# Fitting a minibinder to glycine reductase

Our target is glycine reductase from a Bacilli bacterium, possibly just one domain of it: MILIVTNNPQVYEMCKDKNIIYLENQGFVDVLGKVRDLVHHNYMLLTHPLASNLMPDKTIYKTVILEQGSELDYGSLNVIEDAVFFASKVKRKLSTTLLTEDILEDMQLVDLEMVKDVLQEVMEG

Our starting minibinder has 87 residues: QLARLEQAPDVTIDGKPVKVLSVRVERRRPDTFLVELQVEWKGKPVKIPFIQRIGKKEADALEGQDNPVIPFKQPLDATGLHQLLNN

A model of the two together, with the target as the first chain:
Amino acid sequence: MILIVTNNPQVYEMCKDKNIIYLENQGFVDVLGKVRDLVHHNYMLLTHPLASNLMPDKTIYKTVILEQGSELDYGSLNVIEDAVFFASKVKRKLSTTLLTEDILEDMQLVDLEMVKDVLQEVMEG
Amino acid sequence: QLARLEQAPDVTIDGKPVKVLSVRVERRRPDTFLVELQVEWKGKPVKIPFIQRIGKKEADALEGQDNPVIPFKQPLDATGLHQLLNN
């Protein structure tokens, strides 16, 4: 019923025995595309697809948690379509930034913290 | 490892000040801290996590301290987070 979609290895390691789609070595936009497809297959958003740290053009990691529904959720559809459109207009310049292991780890940690409360409640229930 | 901020952060969303309800600071590396704020937005607590790095000299000075106090001197603009709330 609950589905986790992520490219974040820290989320994957925490949740690899759960219902999870792990988009290993794929980018932020790839995650949004997968989430959009799922919303068209009657999944509802439990977390916001653009929720990130305070500088959204400075992360490559995204985790979105969904719940399987029985019909198209128009609220989720509007949110994910806006998110995909916004992400397509934002030019991400991470290729010129030195992405050390520490920087990647920090991006992963912030992404996990954004969804941790939802993850903990879901995994306990 | 828990830590504390030297002073309460000033937080804004879309240019509007927001009330900070609580601050949790956790040391991840000698010079790197996870800061987790809870702010009040439209009557609900909202979590804002971010990474605060400090300089090497400051990190060395904190070596071995339990529950260190770290500087936080910049105002925080959390614009963009409101997209989470859809409200």

The target's site includes a helical stretch from Asp102 to Asp117, mixing acidic and hydrophobic side chains, and a largely loop segment from Leu45 to Leu54. Every structure and binding effect we discuss comes from a model's predictions, with nothing measured.

Each round mutates the baseline, our best design so far. Mutations always refer to the binder.

## The fourth strand and the tail

We begin with Pro49Val, in the binder's fourth strand, where proline rests against the target's Glu113 and Met114. Computed binding goes up, and the mutation stays. Valine keeps both contacts, adds the target's Val110 and makes a backbone hydrogen bond to its Asn53. Unlike proline, valine offers a backbone NH and favors strands, which probably helps.

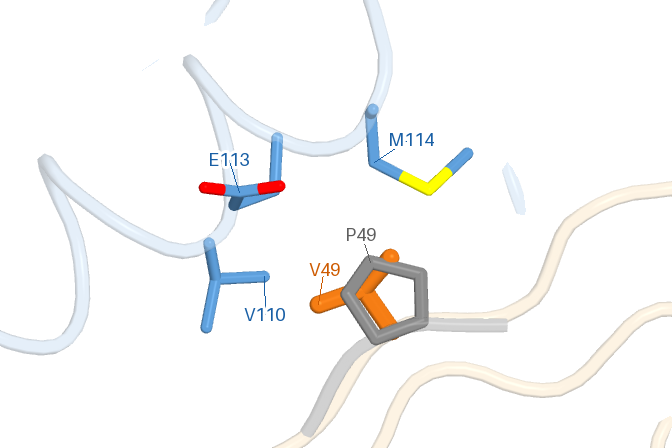
Pro49Val, with the old side chain gray, the new one orange, and the target's Val110, Glu113 and Met114 blue. The close-ups each come from a single predicted structure, whose polar contacts are dashed; the text follows the consensus of the predictions, so the two can differ.

Next come Asp77Thr and Leu81Ala. The aspartate has no stable contact, and the leucine, in the binder's tail, grazes the target's Phe86. Computed binding rises sharply, so both join the baseline. The binder repositions: Ala81 makes a backbone hydrogen bond to the target's His48, while Val49 loses its bond to Asn53. Binder Ile48 and Leu76 now meet target Leu54, which Thr77 brushes, and binder His82 meets target Leu50. Shedding bulk and charge may let the binder settle onto this loop, though we cannot credit either mutation alone.

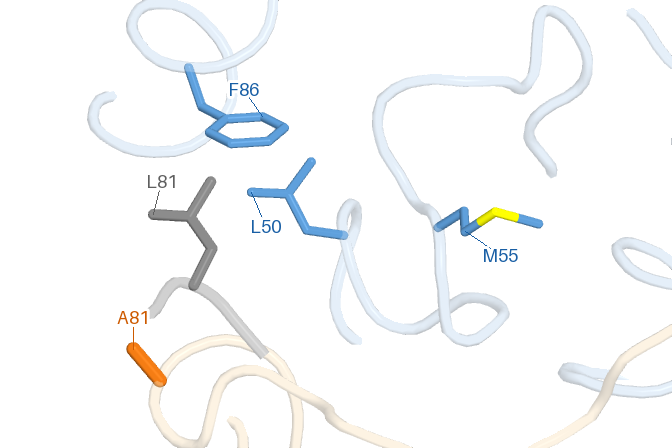
Leu81Ala, with the target's Leu50, Met55 and Phe86.

## Around the target's Glu113 and Leu54

Arg24Lys replaces an arginine that forms a salt bridge with the target's Glu113. Computed binding hardly moves, and we keep the baseline. Lysine finds no lasting partner, so that bridge seems dispensable.

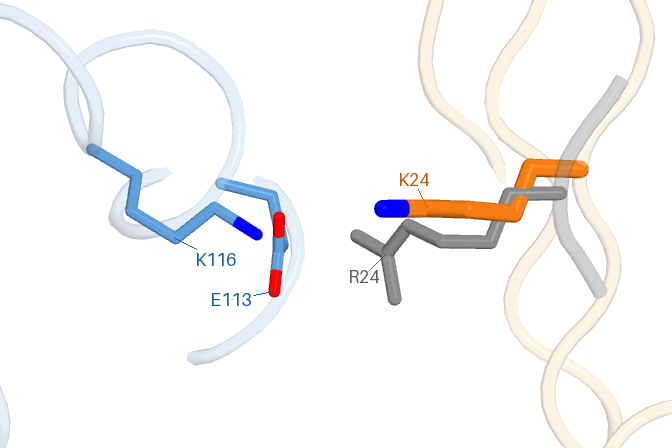
Arg24Lys, with the target's Glu113 and Lys116.

Now we pair Arg24Lys with Phe50Val, whose original ring lies against the target's Leu54. Computed binding drops steeply. Valine only skims the target's Asn53, and binder Ile48 also loses Leu54. Since Arg24Lys alone was neutral, Phe50Val is the likely cause: valine seems too small to cover this hydrophobic spot.

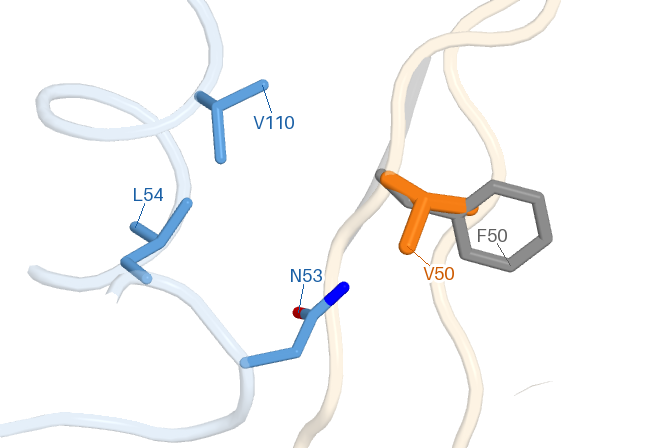
Phe50Val, with the target's Asn53, Leu54 and Val110.

Glu40Asp and Pro75Thr alter two residues with no persistent target contact. Computed binding stays level, and neither is adopted. The replacements make no contacts either, which probably explains the indifference.

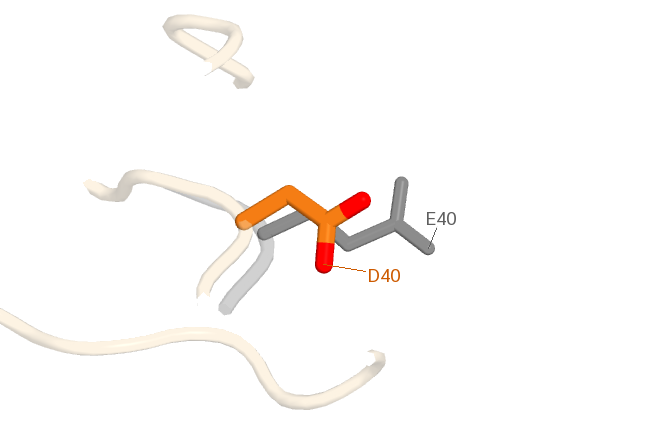
Glu40Asp, with no target residue close enough to draw.

In the fifth strand we try Leu76Ala and Ala78His. The leucine packs against the target's Leu54, and the alanine just reaches it. Here computed binding goes down. Ala76 loses contact, His78 grazes the target's Asn53, and binder Ile48 leaves Leu54. Two backbone hydrogen bonds appear elsewhere, but apparently cannot make up for uncovering that leucine.

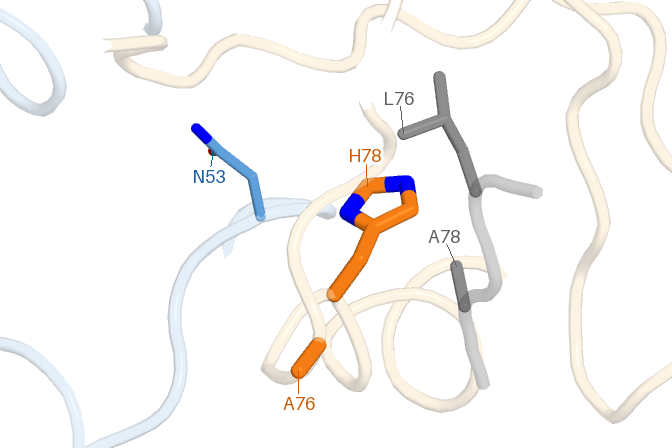
Ala78His and Leu76Ala near the target's Asn53, with the old binder laid onto the new pose.

## The acidic residues and the Leu45–His48 patch

Arg53Pro and Leu76Arg replace a salt bridge partner of the target's Asp106 and a neighbor of its Leu54. The result is a large fall in computed binding. Pro53 touches nothing steadily, and the binder shifts, with Arg76 bridging to the target's Asp102 and Asp106. Proline may distort the strand, and the new bridges come with lost packing on Leu54.

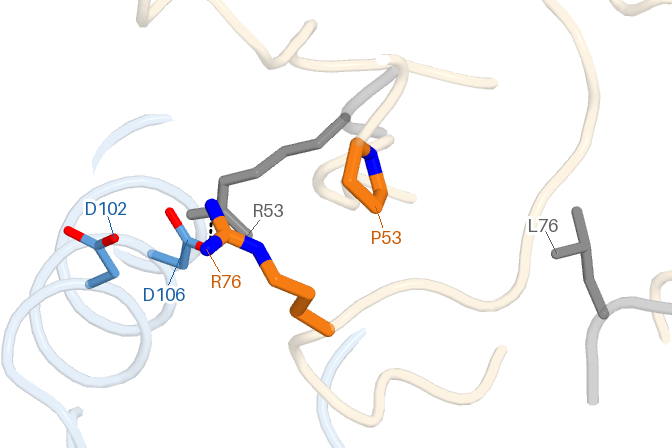
Leu76Arg and Arg53Pro near the target's Asp102 and Asp106, with the old binder laid onto the new pose.

Back in the tail, we make Ala81Leu and Leu85Asp. Ala81 has its backbone bond to the target's His48, and Leu85 lies across the target's Leu45, Leu46, Thr47 and His48. Computed binding declines. Neither replacement holds a contact, although binder Leu84 takes over the two target leucines. Aspartate probably suits this greasy patch poorly, but the restored bulk at 81 could also matter.

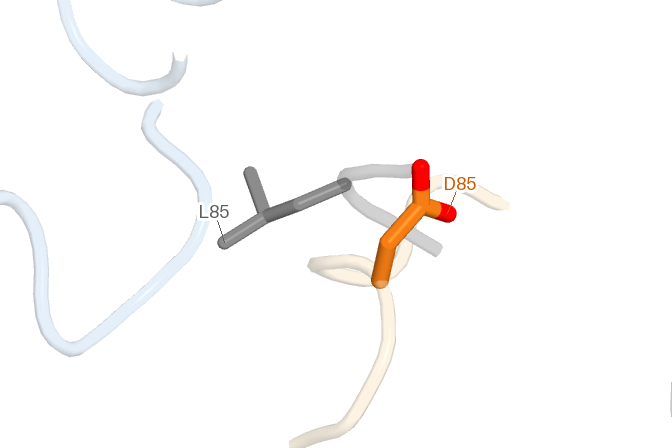
Leu85Asp, with the old binder laid onto the new pose and no target residue close enough to draw.

Lys47Glu comes with Leu85Ile, on that same patch. The lysine bridges to the target's Asp117, hydrogen bonds to the backbone of Glu113 and leans on Met114. Computed binding plunges, and the model cannot place the binder with confidence. Putting an acid among acids is a plausible cause, though isoleucine's different branching may contribute.

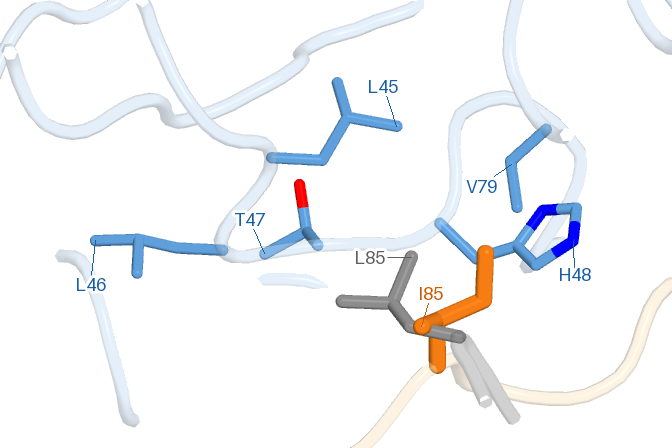
Leu85Ile, laid onto the earlier pose, with the target's Leu45, Leu46, Thr47, His48 and Val79.

## The N-terminus and the central strand

Ala3Val changes a loop residue with no regular target contact. Computed binding falls a long way. Valine makes no contact either, yet the pose moves and binder Ile48 and Leu76 lose the target's Leu54. The contacts don't tell us why.

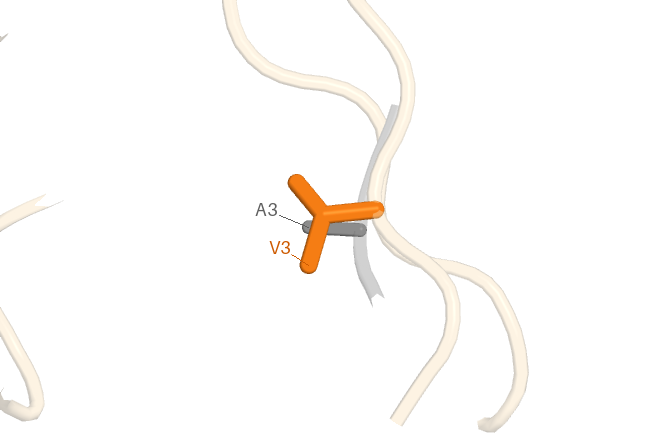
Ala3Val, with no target residue close enough to draw.

Val49Ile and Leu85Trp enlarge two residues, one against the target's Val110, Glu113 and Met114, the other on its Leu45–His48 patch. We see much lower computed binding. Isoleucine keeps valine's packing partners, but tryptophan misses Leu45, the binder shifts, and its His82 leaves target Leu50. Extra bulk at either position may be responsible.

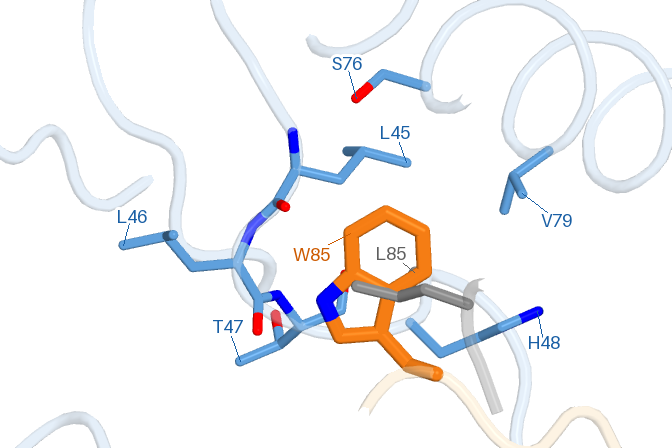
Leu85Trp, with the target's Leu45 through His48, Ser76 and Val79.

Ile48Met, on its own, replaces a residue packed against the target's Leu54. Computed binding goes down heavily. In a shifted pose, methionine lies against the target's Asn53 instead, and binder Leu76 also loses Leu54. A compact, branched side chain seems to hold this register better than a long, flexible one.

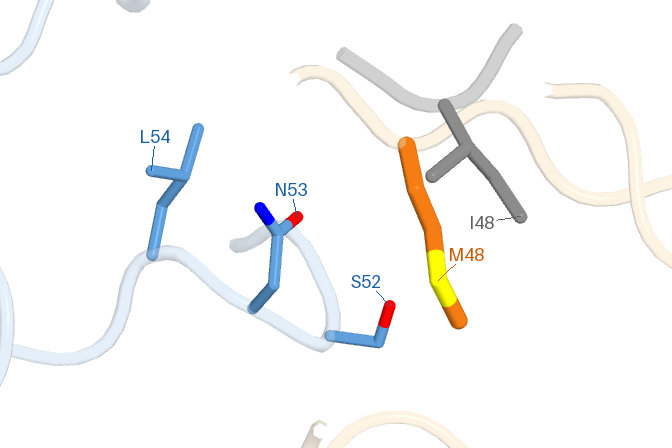
Ile48Met, with the target's Ser52, Asn53 and Leu54.

## Opposite the target's helix and loop

Now take Glu36Thr and Gln52Asn. The glutamate sits near the target's Glu113, while the glutamine has no stable contact. Computed binding climbs, and both enter the baseline. Threonine lightly touches Glu113, and asparagine makes no contact. Relief of charge repulsion is the likeliest reason, though neither mutation is tested alone. The binder's Arg24 bridge and Leu76 contact disappear, so neither looks essential.

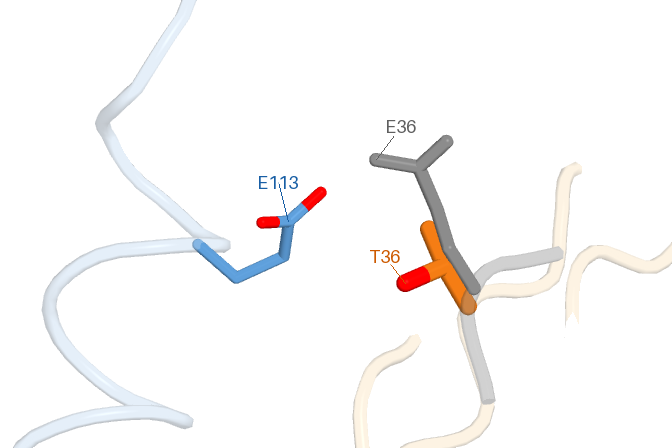
Glu36Thr, with the target's Glu113.

Phe50Leu and Gln83His replace the ring on the target's Leu54 and a glutamine that brushes its His48 and Ser52. Down goes computed binding, by a wide margin. Leucine only skims the target's Asn53 and Val110, His83 has no contact, and binder Ala81 and His82 lose their hold on His48. As with valine, a smaller residue at 50 misses Leu54, although Gln83His may share the blame.

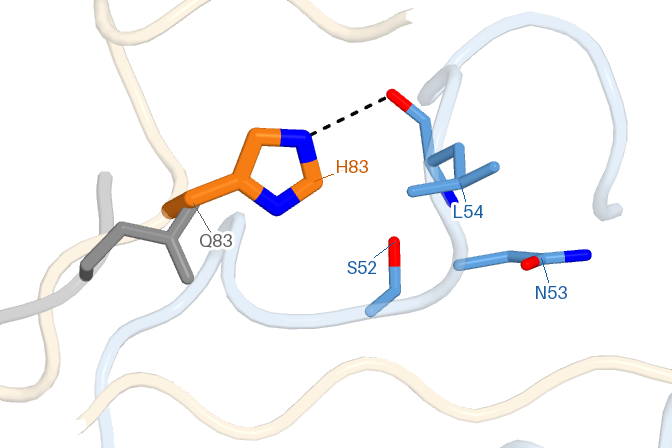
Gln83His, with the target's Ser52, Asn53 and Leu54.

With Ile51Tyr and Leu85His, we change an isoleucine lying on the target's Asp106 and Val110, and the leucine on its Leu45–His48 patch. Computed binding ends up far lower. Tyrosine retains both partners, whereas histidine merely grazes the target's Leu46. Lost hydrophobic cover is a likely cost, though tyrosine's size could also hurt.

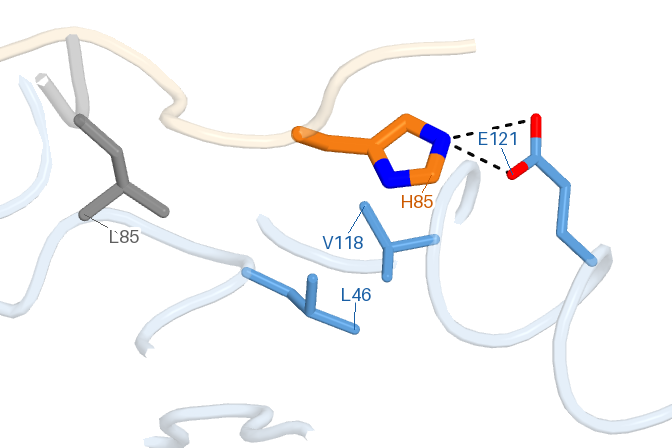
Leu85His near the target's Leu46, Val118 and Glu121, with the old binder laid onto the new pose.

We turn to Val49Pro and His82Ile. Besides its helix contacts, valine now makes a backbone hydrogen bond to the target's Ser52; histidine nestles against the target's His48, Leu50 and Phe86. Computed binding sinks considerably. Proline keeps the packing but loses the bond, isoleucine only brushes the target's His48 and Ala51, and binder Ala81 loses its bond too. This fits the first round's preference for valine, though both mutations probably contribute.

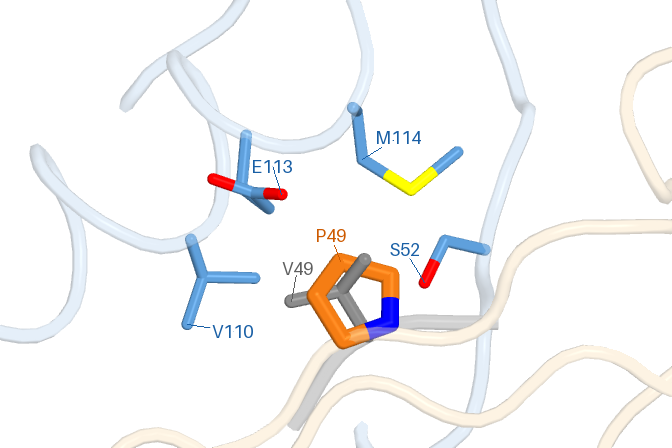
Val49Pro, with the target's Ser52, Val110, Glu113 and Met114.

## What this target wants

The best design carries Glu36Thr, Pro49Val, Gln52Asn, Asp77Thr and Leu81Ala: QLARLEQAPDVTIDGKPVKVLSVRVERRRPDTFLVTLQVEWKGKPVKIVFINRIGKKEADALEGQDNPVIPFKQPLTATGAHQLLNN

Its computed binding is far above the starting design's, and its interface is predicted with confidence.

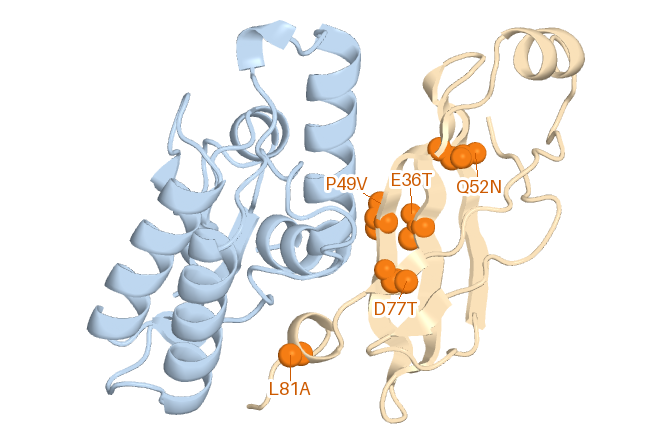
The final complex, with the target pale blue, the binder pale orange and the mutated side chains as orange spheres.

The predictions favor a hydrophobic fourth strand with positive charges at its ends. Binder Val49 and Ile51 cover the target's Val110, with Val49 also reaching Met114 and bonding through its backbone to Ser52. Branched Ile48 and aromatic Phe50 cover the target's Leu54. Binder Lys47 pairs with target Asp117, Arg53 with Asp106, and Arg29 with Asp102 and Asp106, while binder Arg28 and Leu34 rest on target Leu109.

In the binder's tail, the favored combination is a small residue at 81, histidine at 82 and leucine at 85, gathered around the target's His48 and nearby leucines. Every design replacing Leu85 has lower computed binding, although each carries a second mutation.

The predictions argue against acids at binder positions 36 and 47, proline in the fourth strand, methionine at 48 and smaller residues at 50. They also favor leaving binder Ala3 alone, although it makes no steady contact with the target.